Researcher: How does a nanobody grip a stretch of protein where acidic and hydrophobic side chains sit side by side? That is the problem posed by this lipoprotein from Verrucomicrobiales.

Target: MLRLLASLTVCLTLAGCLGSECVNEVSEVLESPDGTKKIVVFSRNCGATTGFNTQASIIETKQKLPDAGGNAFVVDKGTAKVSWKKDGGVAVVFDRGVRVFKKEPAVSGVAIEYREE

Starting nanobody: QVQLVESGGGSVQAGGSLRLSCAASGTISNIYSMGWFRQAPGKEREGVAALFRKSGDTYYADSVKGRFTVSLDNAKNTVYLQMNSLKPEDTALYYCAASSGGTISLKRYTPYSYWGQGTQVTVSA

Computed backbone of the complex, before any changes:
Amino acid sequence: MLRLLASLTVCLTLAGCLGSECVNEVSEVLESPDGTKKIVVFSRNCGATTGFNTQASIIETKQKLPDAGGNAFVVDKGTAKVSWKKDGGVAVVFDRGVRVFKKEPAVSGVAIEYREE
Amino acid sequence: QVQLVESGGGSVQAGGSLRLSCAASGTISNIYSMGWFRQAPGKEREGVAALFRKSGDTYYADSVKGRFTVSLDNAKNTVYLQMNSLKPEDTALYYCAASSGGTISLKRYTPYSYWGQGTQVTVSA
């Protein structure tokens, strides 16, 4: 990230004085059968202390992934298998042992079923 | 069964352009996404660019955004990779890949069931 000279008087951190910034790193994208929605699976890194995490957002196909945490689920200590179901819902299978921070039953009218294996 | 055949590789100086083609044949109705991976010597295979056939939506690795364009000719069942402003670090064996699931990943190759044999791209300084 570029260092911003105008902001340095407020920021007392070393390089990367905007260390509260988070970056989403997309691992996979799954398009709905009708092509109108997608599930974006990503990790969100908020700095050197951010641990392993897996998150997902359900958004419209042409929408850019927002710079935000997942709107569907957020877990750490594991991964998730995600798929679209025939009825237009979403199935999510977490690794055994994940810690769940968010697990929404639906996003934008899309129902989400969760299991652990 | 799906067969993927790449073409268009070659040698070029930095700053040059190449266009890769990947023709698909067989039971292609089961293919939902197509794209390109590359593997440099001593490195893991990495995703370059991919698209969904239904929506036409495209995805690019950060290292190639603005320089490479992936496109599909549905009539010919052929995916293309237009590579502009080539750099020596783009030197790799380029593979066409296709998925029968509705998934794109540029970080993992395991969602892709079908692979071509690869076409070499060499970019000299």

Modeller: The site centres on the target strand from V23 to E31, which offers backbone hydrogen bonds, glutamates and aliphatic side chains to the binder's CDR2 and CDR3. The structures are computer models, and every binding effect is predicted from them rather than measured. Numbering runs sequentially along each chain, and each mutant is compared with the parent sequence, the best so far.

Researcher: In the binder's CDR2, S55 hydrogen-bonds to target E31, while D57 forms a salt bridge with target K38 and touches T61. What do S55H and D57S do?

Modeller: Predicted affinity decreases. H55 keeps the bond to E31 and reaches T61, but S57 only grazes T61. Losing the salt bridge may contribute, though the replacements cannot be separated.

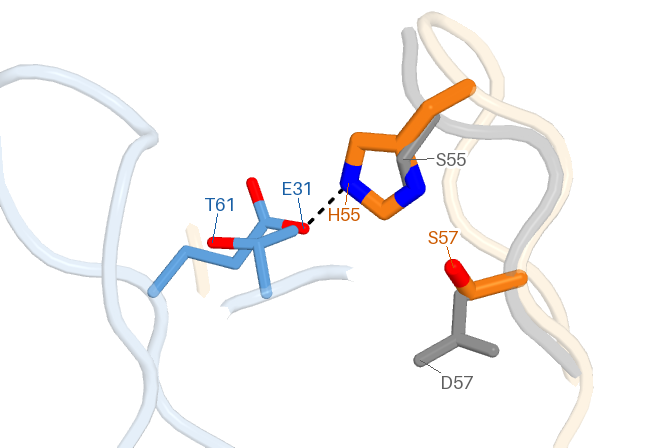
S55H and D57S near target E31 and T61, with the old binder overlaid on the new pose, old side chains gray, new ones orange and target residues blue. These views use one predicted model apiece and draw its polar contacts as dashes; the description keeps to bonds found in a majority of the models.

Researcher: Also in CDR2, F52 lies against target V29, L30 and E31, and Y59 touches V29 and hydrogen-bonds to K38. What about F52H with Y59I?

Modeller: The predicted effect is negative, and the pose shifts. H52 hardly reaches E31, and I59 sits against target V26 and S27. Neither covers V29, which probably matters.

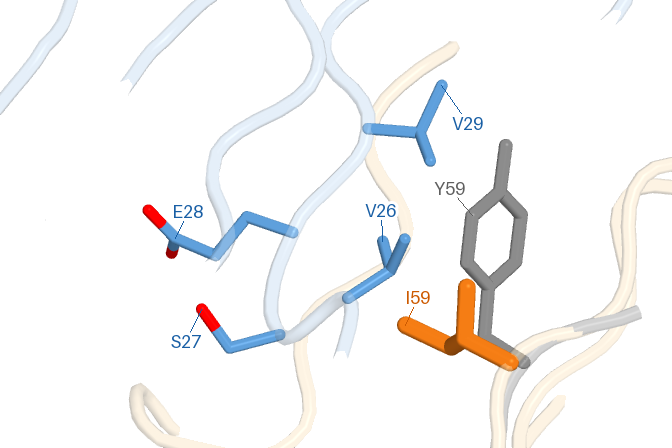
Y59I beside target V26 to V29, with the old binder overlaid on the new pose.

Researcher: Binder K54 rests on target D34, and L106 in CDR3 brushes target S27. How do K54R and L106V fare?

Modeller: Predicted affinity decreases sharply. R54 forms a salt bridge with target E31, and V106 makes a backbone bond with S27. Some packing disappears elsewhere, but the contacts do not explain so large a drop.

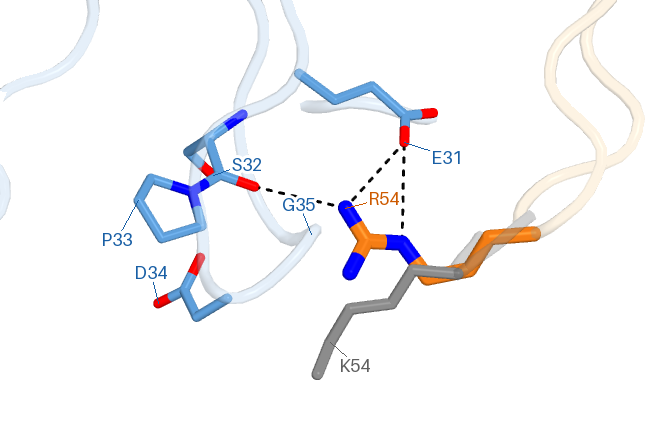
K54R with target residues E31 to G35.

Researcher: In CDR3, I104 pairs backbone to backbone with target V29. What happens with I104V?

Modeller: The predicted effect is strongly negative. The backbone bond survives, while binder F52, K54 and S55 lose contacts with target L30, D34 and E31, respectively. Removing a methyl group may alter how the loops sit, but the cause is unclear.

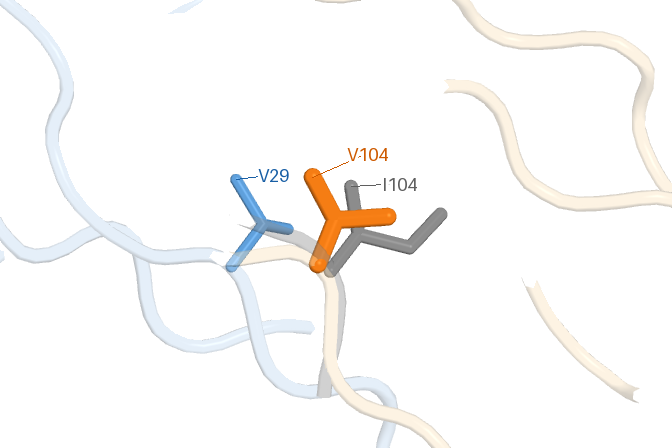
I104V next to target V29.

Researcher: Binder G102 makes a backbone bond with target E31. Suppose G102K accompanies I104V, at the position paired with target V29?

Modeller: Predicted affinity increases, and this mutant becomes the parent sequence. Both backbone bonds remain, and K102 also packs against target E31 and hydrogen-bonds to the backbone of P33. Since I104V alone is unfavorable, the lysine appears responsible, perhaps by anchoring this end of the strand with a positive side chain that suits the acidic surroundings.

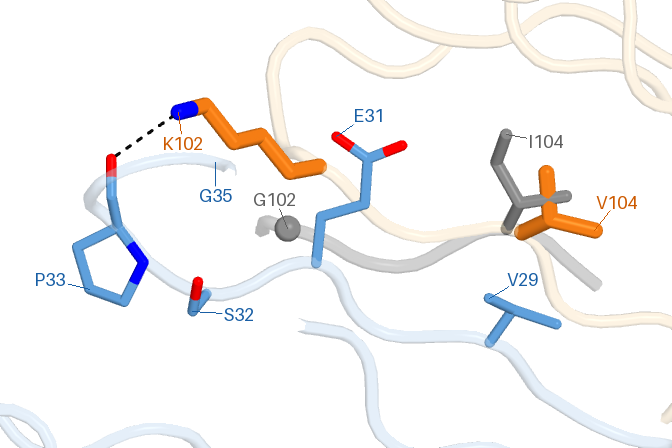
G102K and I104V with target V29, E31, S32, P33 and G35.

Researcher: Further along CDR3, T103 touches target L30, and R108 forms a salt bridge with target E28. What comes of T103N with R108Y?

Modeller: The predicted effect is negative. N103 still touches L30, but Y108 only skims target E28 and T79, and binder S105 loses its hold on E28. The missing charge pair is a plausible cause.

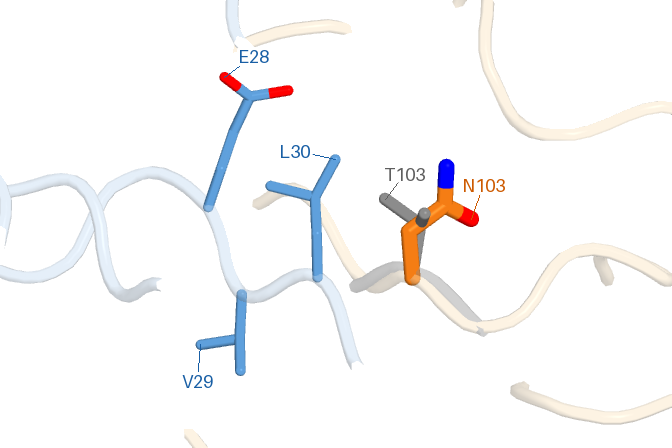
T103N beside target E28, V29 and L30.

Researcher: Binder Y59 now packs against target V29, and V104 bonds to that residue's backbone. What about Y59F and V104I?

Modeller: Together they decrease predicted affinity. F59 touches target V26 and V29, I104 keeps the backbone bond, and binder F52 loses contact with target E31. Phenylalanine lacks the hydroxyl that can reach target K38, but that bond is absent from this parent too, so the reason is uncertain.

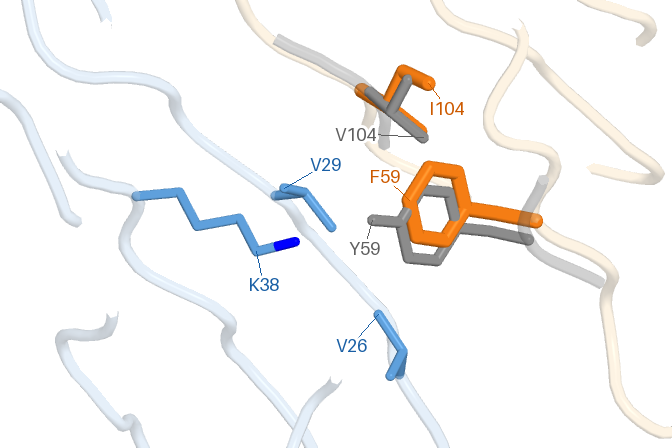
Y59F and V104I with target V26, V29 and K38.

Researcher: Binder F52 contacts target V29 and E31, while L106 now pairs with the backbone of target S27. What if both change, as F52Y and L106F?

Modeller: There is a large decrease in predicted affinity. Y52 retains only V29. F106 keeps the backbone bond and packs against target V26 and S27, while binder K107 comes off S27. Either larger side chain might disturb the fit.

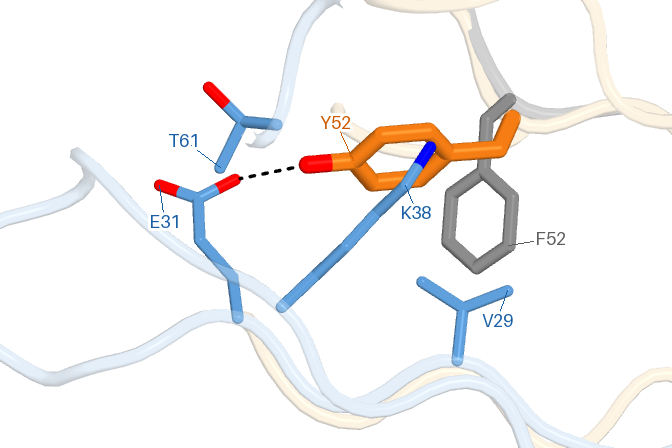
F52Y with target V29, E31, K38 and T61, and the old binder overlaid on the new pose.

Researcher: Take F52L with R108Y, replacing the ring on target V29 and E31 and the arginine paired with target E28.

Modeller: The predicted effect is strongly negative. L52 makes no consistent contact, and Y108 lies against target E28 and K81 without a salt bridge. Binder K102 gains one with target E31, apparently too little to compensate.

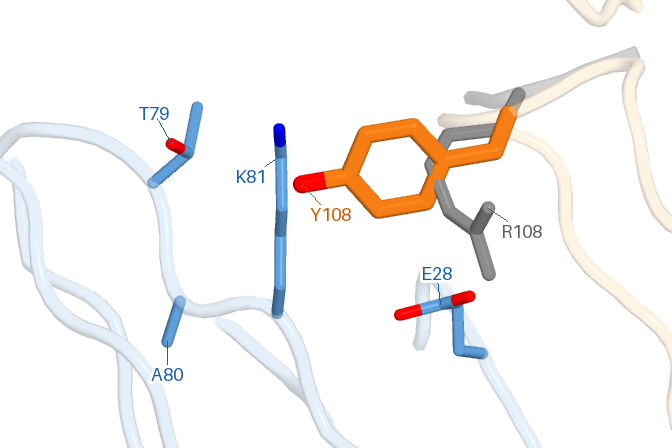
R108Y with target E28, T79, A80 and K81.

Researcher: What does R108Q do alone, at the position that bridges to target E28?

Modeller: It decreases predicted affinity. Q108 scarcely contacts target E28 and T79, and binder S105 loses its hydrogen bond to E28. A neutral amide seems a poor substitute for arginine's reach and positive charge.

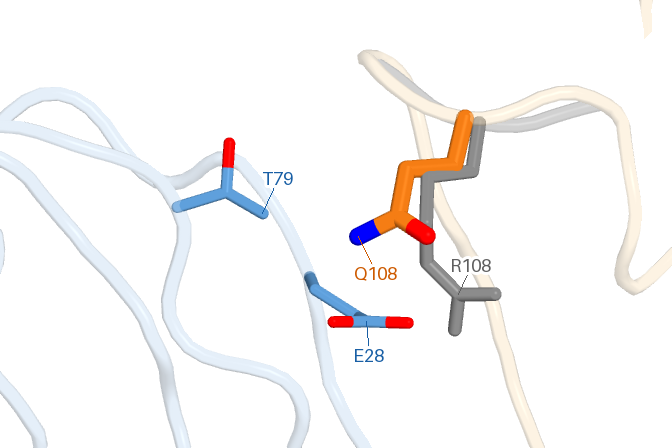
R108Q near target E28 and T79.

Researcher: And F52M alone, replacing the ring that rests on target V29 and E31?

Modeller: The predicted effect is negative. M52 keeps V29 but loses E31. None of the alternatives tried here holds both, suggesting that phenylalanine's shape matters beyond its hydrophobicity.

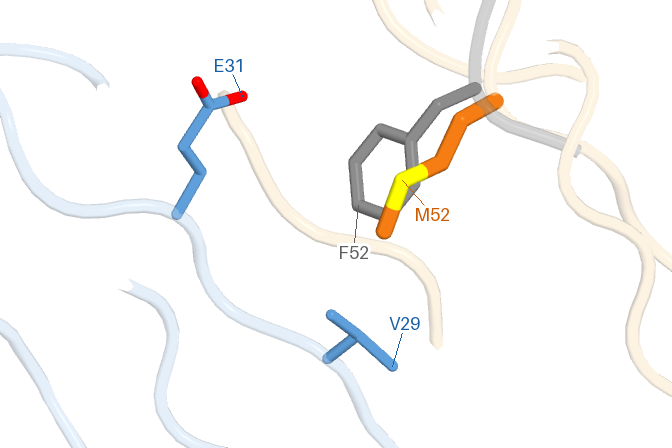
F52M beside target V29 and E31.

Researcher: Binder L106 bonds to the backbone of target S27, and K107 packs against the same serine. How do L106T and K107I compare?

Modeller: Predicted affinity decreases. T106 adds a hydrogen bond to the S27 backbone, and I107 touches target S27 and E28. Those gains do not explain the result, though removing a positive charge near target E25 might.

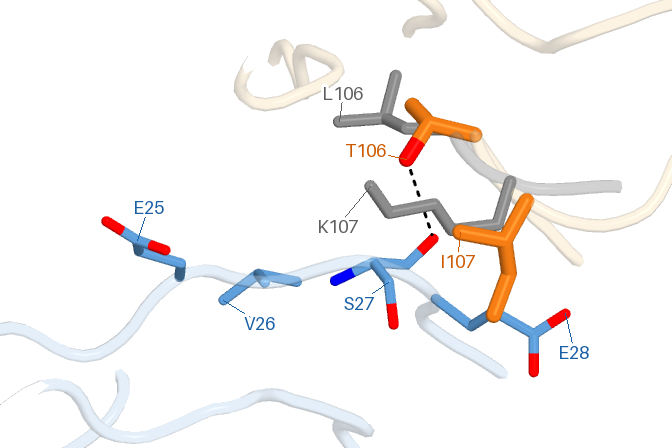
L106T and K107I along target E25 to E28.

Researcher: Binder T103 packs against target L30. What is the effect of T103R?

Modeller: The predicted effect is positive, making this the parent sequence. R103 keeps L30, packs against target E28 and forms a salt bridge with it, and hydrogen-bonds to the backbone of target V82. Arginine's long aliphatic stem and charged tip probably suit this mixed surface. Binder S55 and Y59 also regain their bonds to target E31 and K38, although S105 loses its bond to E28.

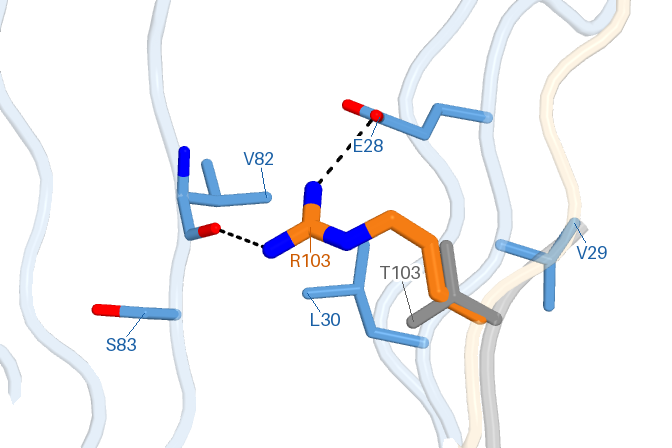
T103R with target E28, V29, L30, V82 and S83.

Researcher: Binder D57 pairs with target K38 but lies near the like charge of E31. R103 contacts target E28, L30 and V82. What follows from D57Q with R103I?

Modeller: Predicted affinity increases, and both replacements enter the parent sequence. Q57 rests on target T61, I103 touches only L30, and binder S105 recovers its bond to target E28. Relieving repulsion and placing a hydrophobic side chain on L30 may outweigh the lost salt bridges, but neither replacement can be credited separately.

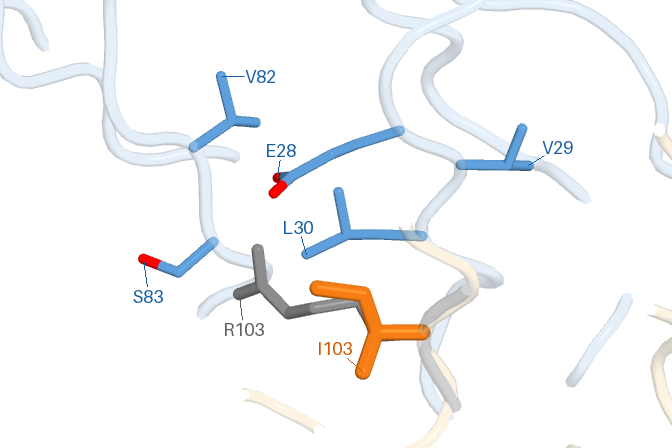
R103I with target E28, V29, L30, V82 and S83.

Researcher: Binder K102 engages target E31 and P33, and I103 rests on L30. What about K102I and I103F?

Modeller: The predicted effect is strongly negative. The mutant has no reliable modelled pose, so its contacts cannot be read. Losing lysine's anchor or crowding the strand are only possibilities.

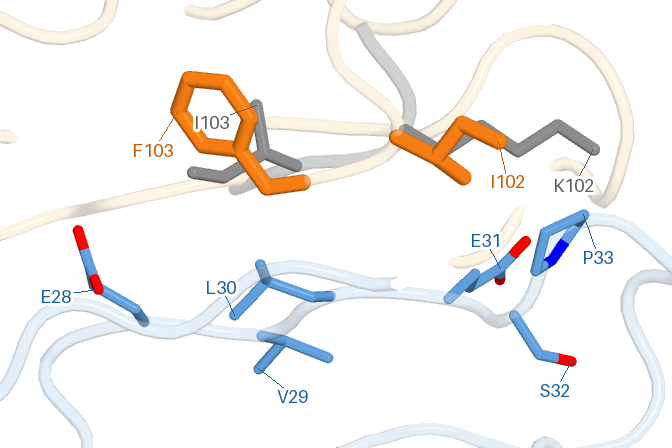
K102I and I103F with target residues E28 to P33.

Researcher: Binder S55 hydrogen-bonds to target E31. How does S55E fare?

Modeller: Predicted affinity decreases. E55 touches target T61, which binder Q57 no longer contacts, and brings a negative charge close to E31. Exchanging a hydrogen bond for repulsion is the likely cost.

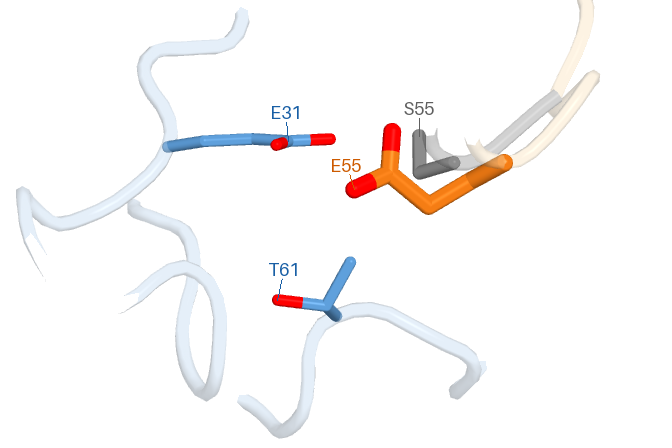
S55E near target E31 and T61.

Researcher: Binder Y59 touches target V29 and bonds to K38, while R108 pairs with target E28. What do Y59W and R108Q give?

Modeller: A steep decrease in predicted affinity. W59 covers target V26 and V29 without bonding to K38, Q108 only grazes E28, and binder S55 loses its bond to target E31. R108Q is unfavorable alone in an earlier parent, so tryptophan's share is uncertain.

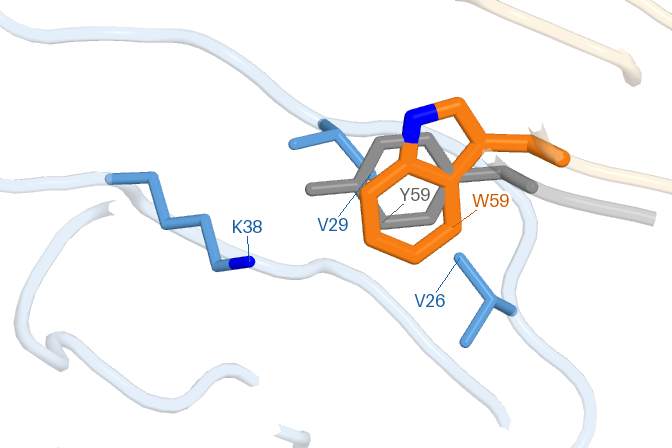
Y59W with target V26, V29 and K38.

Researcher: Binder S105 packs against target E28 and hydrogen-bonds to it, and L106 pairs with the S27 backbone. What about S105K with L106T?

Modeller: The predicted effect is strongly negative, and the binder has no dependable placement. Lysine may be too large at 105 despite the nearby glutamate, but L106T could also contribute.

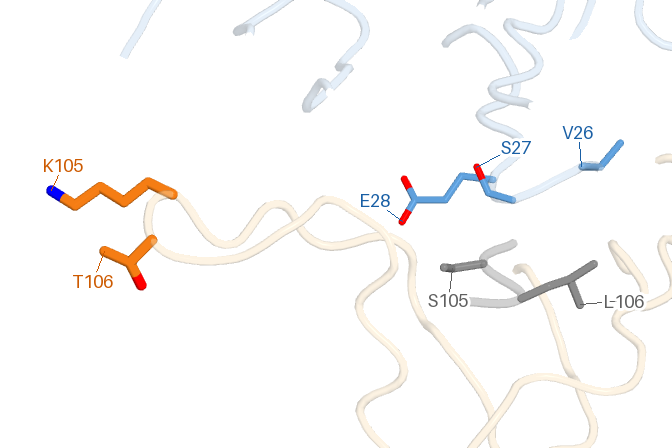
S105K and L106T near target V26, S27 and E28, with the mutant overlaid on the parent's pose.

Researcher: Which design comes out best overall?

Modeller: The one carrying D57Q, G102K, T103I and I104V. Its modelled interface is confident, and its predicted affinity increases greatly over the start.

Final nanobody: QVQLVESGGGSVQAGGSLRLSCAASGTISNIYSMGWFRQAPGKEREGVAALFRKSGQTYYADSVKGRFTVSLDNAKNTVYLQMNSLKPEDTALYYCAASSGKIVSLKRYTPYSYWGQGTQVTVSA

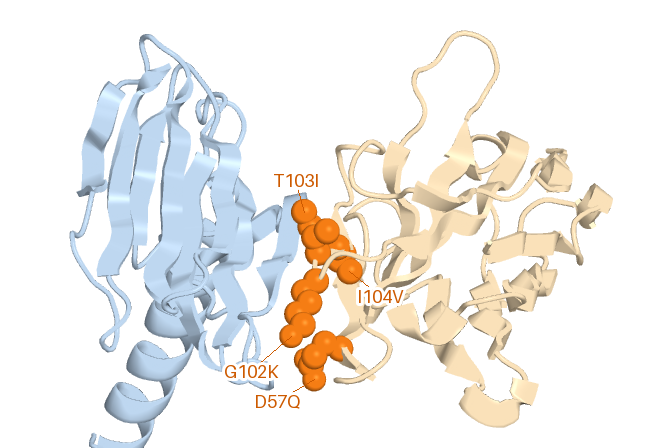
The whole final complex, with the target pale blue, the binder pale orange and side chains that differ from the start as orange spheres.

Researcher: So what does this target want from a binder?

Modeller: The predictions favor a CDR3 that pairs along the strand, with the backbones of binder 102, 104 and 106 meeting target E31, V29 and S27. They favor positive side chains at particular places: K102 by target E31 and P33, R108 against E28 and, less certainly, K107 by E25. Position 103 suits a side chain that covers target L30, either arginine or, alongside Q57, isoleucine. Small, polar S105 fits beside target E28, while valine at 104 is supported only together with K102.

In CDR2, the predictions favor phenylalanine at 52 across target V29 and E31, and a neutral hydrogen-bonding serine at 55. Evidence from paired replacements also points to glutamine at 57, by target T61, and tyrosine at 59, between V29 and K38. They argue against an acid beside target E31, neutralizing binder R108 or replacing F52. Extra contacts alone do not ensure higher predicted affinity.